# Redesigning a nanobody against a bacterial MpsC domain protein

An aspartate near the end of a target helix meets three consecutive residues of the starting nanobody's CDR2, beside a patch of aromatic and aliphatic side chains. The target is a bacterial Na+-translocating membrane potential-generating system MpsC domain-containing protein. All structures here are predicted, and all outcomes are computed from their interfaces rather than measured.

Target sequence: MKNSIPRGEAEHQISQAIIRFEQEYMGRGPEEVRTVIFDDIIFVRLKGVLTPAEKQLANTEDNQKGRSLIKQVRQELLEKARPLLERIIIDITGCEIVSLHTDISIATGERVIIFTLVRALKFNA

Starting nanobody: QLQLVESGGGLVQAGGSMRLSCAASRNIFFNDMGWHRQAPGKQRELVAKIFRTRTDYADSVKGRFTISRDNTKNTVYLQMNSLKVEDTAVYYCAAYEIMFGLDYWGQGTQVTVSS

Here is the predicted structure of the unmutated complex.
């Protein structure tokens, strides 16, 4: 099944939606988002995702509990957001989601989100 | 807090057209938006819904009604063509916040289709 838009346009639309999602629901828009689609995988890398409050908590040298708490909160928020994120991906790509995987690096302020799809995406040109 | 205000209702002859508008008090990028209607003595029913670009319609209005949105104006529209007397109802705008499961409703606008 072919999409009606080019790969780069789909990747751009996903990045823009993720930026707005982070702004609306995670308290801060990321400094950078990069999306790559290949076969049945959508890979999204975000940089600069920590809020000022999270940066404060993460940069206390002796507070491993603070960093663990940030990770846990971010995981819980993403699980609540899963239905929304899946709706966005389906809207843009026309393809259903099999799984969503994510992690955040507190030390670098980077997040990765990976969607796996029920089929490989095909693009024109 | 999301507030919804409908406008555009009124009296129209069968076969005519009418456009309803629903103005939202803040951005609706991530809301399921929809139109419902309630005819006298009947239960409220879904007419049309939209999420981003995907639309869905009740069978009774498919091909005659079109839902659309303008995100720059935080507004959702219902274009109603080939109106029938049975389309007479109070039309309600609704928003559903997917992440938190919250529903928001407008106060409704009357549409009356005369034969």
């Amino acid at each position: 099944m072919k999409n009606s838009i080019p790969r780069g346009e789909a990747e751009h639309q996903i990045s823009q939606a993720i930026i707005r999602f982070e702004q609306e629901y995670m308290g801060r828009g990321p400094e950078e988002v990069r999306t790559v689609i290949f076969d049945d995988i959508i890979f999204v890398r975000l940089k600069g995702v920590l809020t000022p409050a999270e940066k404060q908590l993460a940069n206390t040298e002796d507070n491993q509990k603070g960093r663990s708490l940030i990770k846990q909160v971010r995981q819980e928020l993403l699980e609540k957001a899963r239905p929304l994120l899946e709706r966005i991906i389906i809207d843009i790509t026309g393809c259903e989601i099999v799984s969503l995987h994510t992690d955040i690096s507190i030390a670098t302020g980077e997040r990765v989100i990976i969607f796996t799809l029920v089929r490989a995406l095909k693009f024109n040109a | 807090q999301l507030q919804l205000v409908e406008s555009g209702g009124g009296l129209v002859q069968a076969g005519g057209s009418m456009r309803l508008s629903c103005a939202a008090s803040r951005n609706i990028f991530f809301n399921d938006m929809g139109w419902h209607r309630q005819a006298p003595g009947k239960q409220r029913e879904l007419v049309a819904k939209i999420f981003r670009t995907r639309t869905d319609y009740a069978d009774s209005v498919k091909g005659r009604f079109t839902i659309s949105r303008d995100n720059t104006k935080n507004t959702v529209y219902l274009q109603m063509n080939s109106l029938k007397v049975e389309d007479t109802a109070v039309y309600y705008c609704a928003a559903y916040e997917i992440m938190f499961g919250l529903d928001y409703w407008g106060q409704g606008t009357q549409v009356t289709v005369s034969s």

Numbering runs sequentially along each chain, not by an antibody scheme. The aspartate is target D91, and the patch includes target F21, Y25, L84 and I88. Each design is made from, and compared with, the best so far, called the working design.

## Design 1: E97Y and M99D

In the binder's CDR3, E97 hydrogen-bonds to and rests against target Y25, while M99 lies against target Y25, L77, K80 and A81. With both replacements, predicted affinity is far lower, and they are dropped. No reliable pose emerges. Putting a charge in methionine's largely nonpolar seat may be costly, but the two effects cannot be separated.

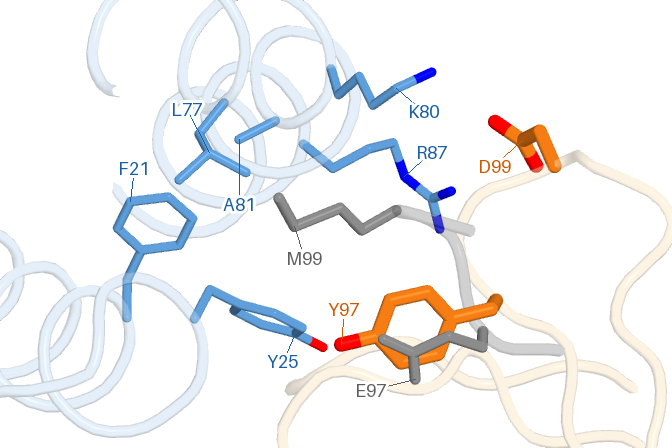
E97Y and M99D laid onto the earlier pose near target Y25, L77, K80 and A81, with old side chains gray, new ones orange and target residues blue. Each close-up shows one of several predicted models, with close polar atoms joined by dashes; some don't hold up in repeat predictions, and the text doesn't count them.

## Design 2: T53K

Binder T53, in CDR2, hydrogen-bonds to target D91. Lysine here ranks lower, so the starting design stays. Although lysine could in principle pair with aspartate, the predicted pose is too uncertain to explain the result.

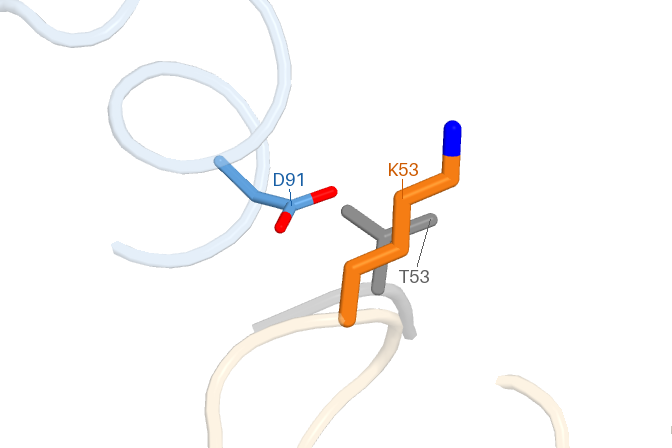
T53K beside target D91.

## Design 3: D32E and R52I

Binder D32 in CDR1 forms a salt bridge with target R87, and R52 in CDR2 forms one with target D91 while lying against it. The pair of replacements is expected to enhance affinity and enters the working design.

E32 keeps the bridge to R87, and I52 touches D91 without pairing charges. Binder R54 gains hydrogen bonds to the backbone of target I90 and D91, while binder E97 loses its bond to target Y25. CDR2 may settle better against the helix, though neither replacement can be credited alone.

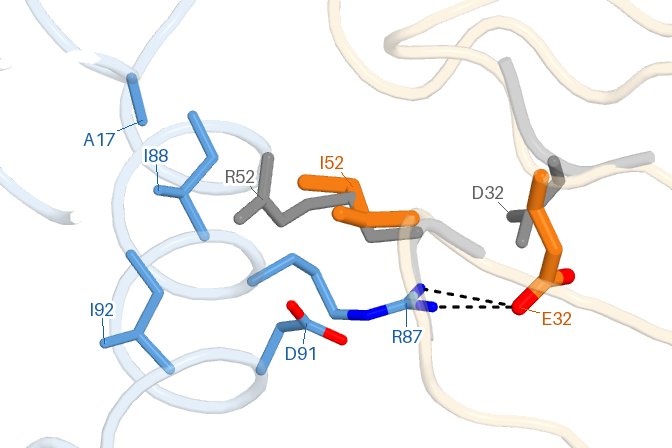
D32E and R52I with target R87, I88, D91 and I92.

## Design 4: M99P

Binder M99 now contacts target Y25, K80 and A81. The proline design ranks far lower and is discarded. It has no dependable pose, but proline probably both removes methionine's reach and constrains the CDR3 backbone.

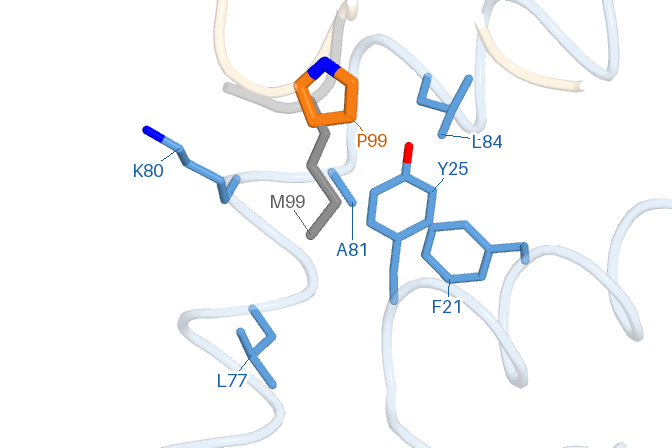
M99P among target Y25, K80, A81 and L84.

## Design 5: T53K alongside E32 and I52

Binder T53 now bonds to target D91 through both backbone and side chain. With lysine, predicted affinity is about the same, and threonine stays. Only the backbone bond remains, suggesting that the hydroxyl is dispensable in this setting.

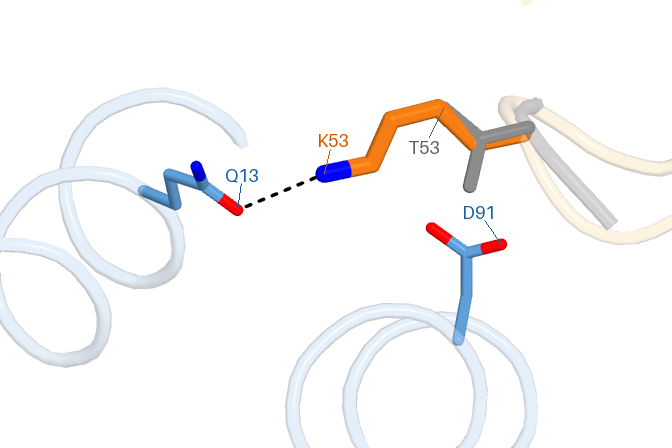
T53K near target Q13 and D91.

## Design 6: N31M

Binder N31, in CDR1, makes no consistent contact with the target. Methionine ranks higher and is carried forward. It makes no consistent contact either, although binder F100 now reaches target K80. An indirect effect on the loops is possible, but the contacts do not establish a cause.

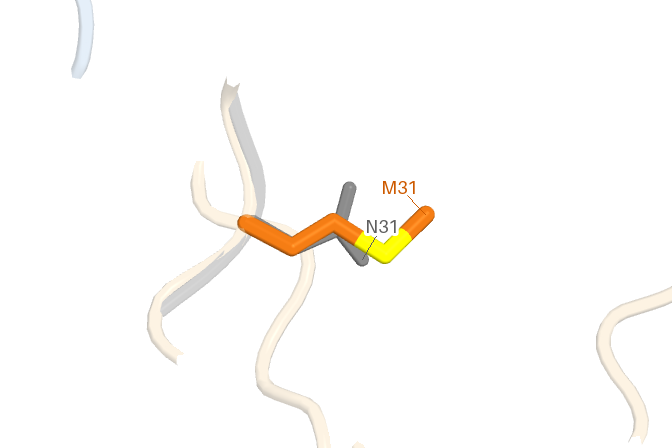
N31M, with no target residue close enough to draw.

## Design 7: E97I

Binder E97 only grazes target Y25 at this stage. Isoleucine is expected to reduce affinity and is not kept. I97 has no lasting target contact, and binder F51 and F100 lose touch with target D91 and K80, respectively. Glutamate may help position the surrounding loops.

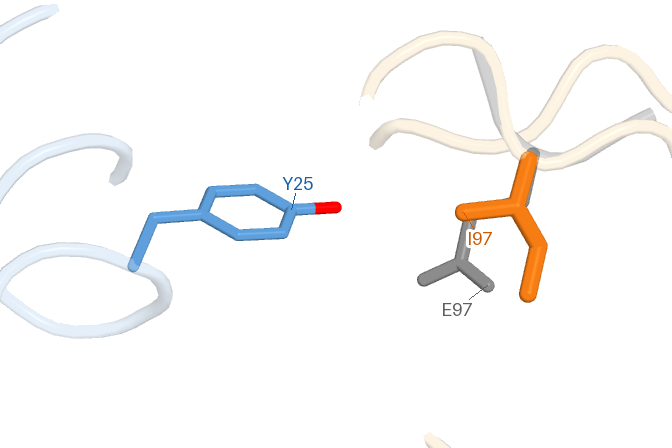
E97I near target Y25.

## Design 8: F29V

In CDR1, binder F29 lies against target R20. Predicted affinity is lower with valine, so F29 remains. V29 still touches R20, and binder I52 gains contact with target I88. A small branched side chain probably covers arginine less well than a flat ring does.

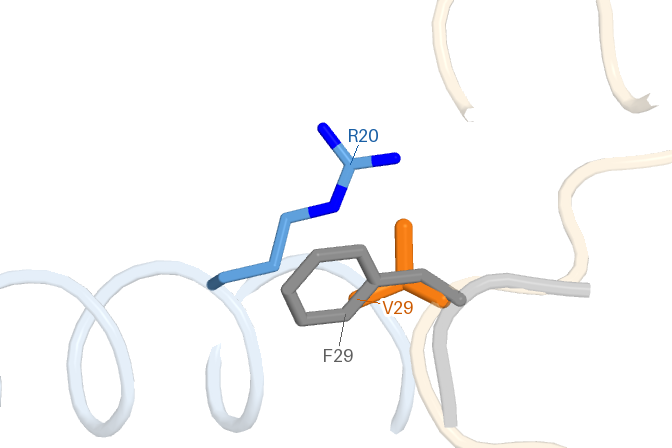
F29V beside target R20.

## Design 9: F100Y

Binder F100, in CDR3, rests on target Y25 and K80. Tyrosine ranks about level, leaving the working design unchanged. Both contacts persist, and the added hydroxyl appears to contribute little.

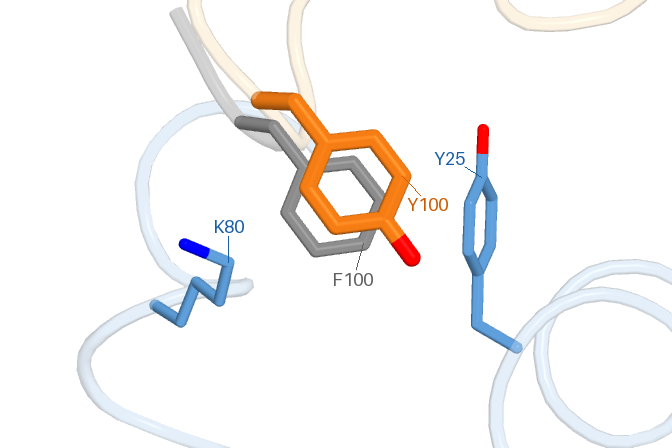
F100Y with target Y25 and K80.

## Design 10: F29Y

This replacement adds a hydroxyl to the binder ring that meets target R20. Predicted affinity is essentially unchanged, and phenylalanine is retained. Y29 keeps the contact. Together with the valine result, this suggests that R20 favors an aromatic partner, perhaps through a cation–π interaction.

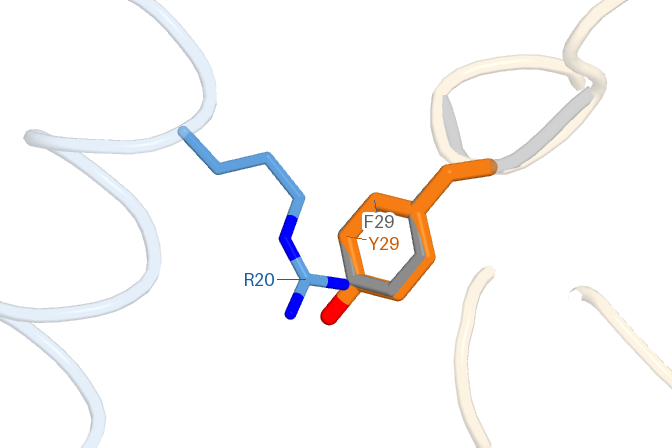
F29Y beside target R20.

## Design 11: R54Y

Binder R54, in CDR2, bonds through its side chain to the backbone of target I90, and through its own backbone to target D91. Tyrosine ranks lower and is set aside. Only the bond to D91 survives. Arginine's long, flexible hydrogen-bond donor likely suits the backbone carbonyls at this helix end better.

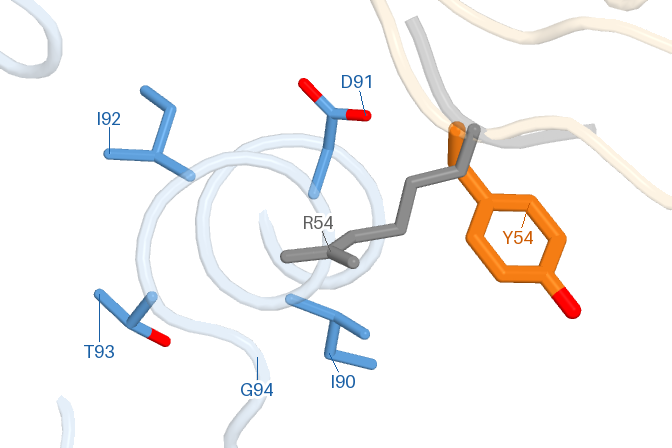
R54Y near target I90, D91 and G94.

## Design 12: T53I

Binder T53 still makes backbone and side-chain hydrogen bonds to target D91. Isoleucine is expected to enhance affinity and joins the working design.

I53 keeps the backbone bond and adds contact with target I92. Binder I52 shifts from packing against D91 to bonding with it through its backbone, and now touches target I88. Binder F51 and I98 lose their contacts with target L84 and P83, respectively. The new nonpolar packing and backbone bond plausibly outweigh these losses and that of the hydroxyl.

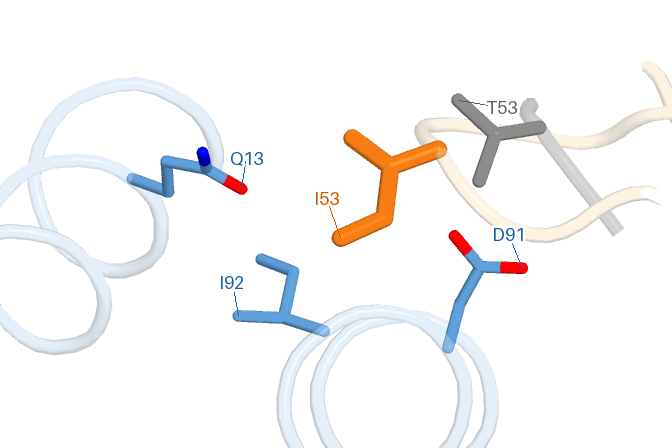
T53I with target Q13, D91 and I92.

## Design 13: I53G

Binder I53 holds target D91 through its backbone and target I92 through its side chain. With glycine, predicted affinity is far lower, so isoleucine stays. G53 merely brushes D91, and binder I52 loses both its D91 bond and its contact with target I88. Some earlier contacts return, involving target P83, L84 and I90. Lost packing and added flexibility probably loosen CDR2.

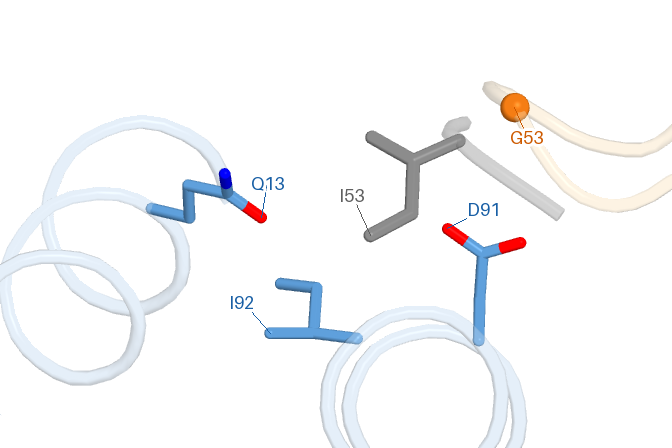
I53G with target Q13, D91 and I92.

## Design 14: F30T and R54E

Binder F30, in CDR1, nestles among target R20, F21, E24, Y25, L84 and I88, while binder R54 touches and hydrogen-bonds to target D91. This design ranks far lower and is dropped. Its pose cannot be placed with confidence. Threonine may underfill the pocket and glutamate may repel D91, but neither effect is isolated.

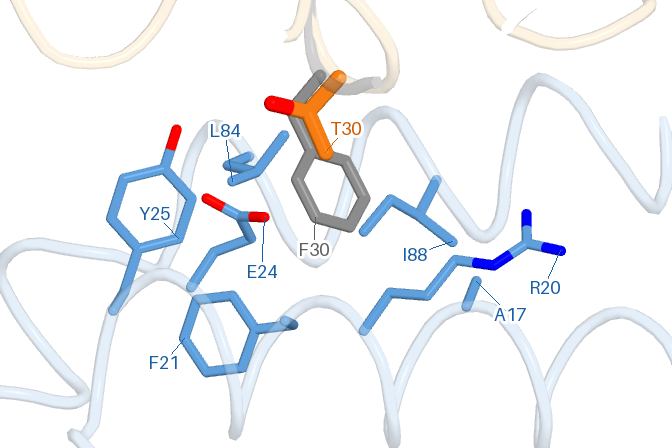
F30T laid onto the earlier pose among target R20, F21, E24, Y25, L84 and I88.

## Design 15: I52P and R54K

Binder I52 contacts target I88, and both it and binder R54 hydrogen-bond to target D91. These replacements are expected to reduce affinity greatly and are not adopted.

P52 rests against D91, K54 scarcely reaches it, and binder I53 loses its hold on target D91 and I92. Proline lacks a backbone NH and lysine has fewer donor groups than arginine, so either or both could unravel the network.

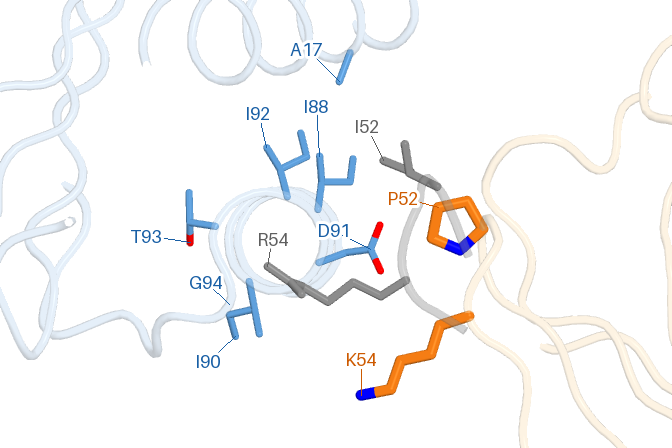
I52P and R54K near target I88, I90, D91 and I92.

## Design 16: F100V

Binder F100 still lies against target Y25 and K80. Valine ranks about the same, and the working design stands. V100 makes no consistent target contact, and binder F30 loses touch with target E24. The ring's contacts at position 100 therefore seem to matter little.

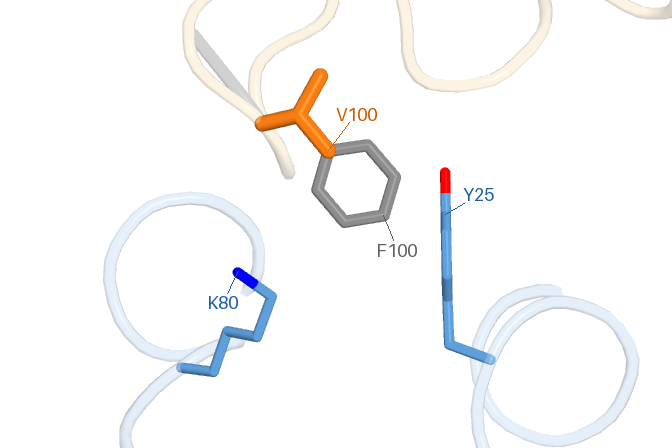
F100V near target Y25 and K80.

## The final design

The best overall is design 12, which carries N31M, D32E, R52I and T53I. Its predicted affinity is far higher than that of the starting nanobody, and its interface is modelled with confidence.

Final nanobody: QLQLVESGGGLVQAGGSMRLSCAASRNIFFMEMGWHRQAPGKQRELVAKIFIIRTDYADSVKGRFTISRDNTKNTVYLQMNSLKVEDTAVYYCAAYEIMFGLDYWGQGTQVTVSS

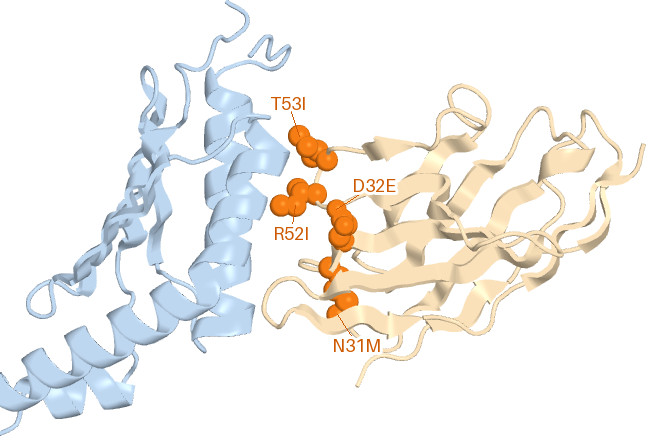
The final complex, with the target pale blue, the binder pale orange and side chains that differ from the start as orange spheres.

## What this target wants from a binder

The predictions favor a CDR2 that holds target D91 through backbone hydrogen bonds, with no salt bridge required there. Isoleucines at binder positions 52 and 53 meet target I88 and I92, and arginine at 54 reaches the backbone at the helix end.

In CDR1, they favor an aromatic ring at 29 against target R20. The best design also keeps F30 in the hydrophobic patch and an acid at 32 opposite target R87, though neither position is tested alone. In CDR3, flexible, nonpolar M99 suits the surface around target Y25, K80 and A81. Binder M31 and E97 are preferred over the alternatives tried despite little direct contact, while position 100 tolerates tyrosine or valine.

The predictions argue against proline at 99, glycine at 53, valine at 29, isoleucine at 97 and tyrosine at 54. Paired replacements add more tentative warnings against proline at 52, a small residue at 30, and acids at 54 or 99.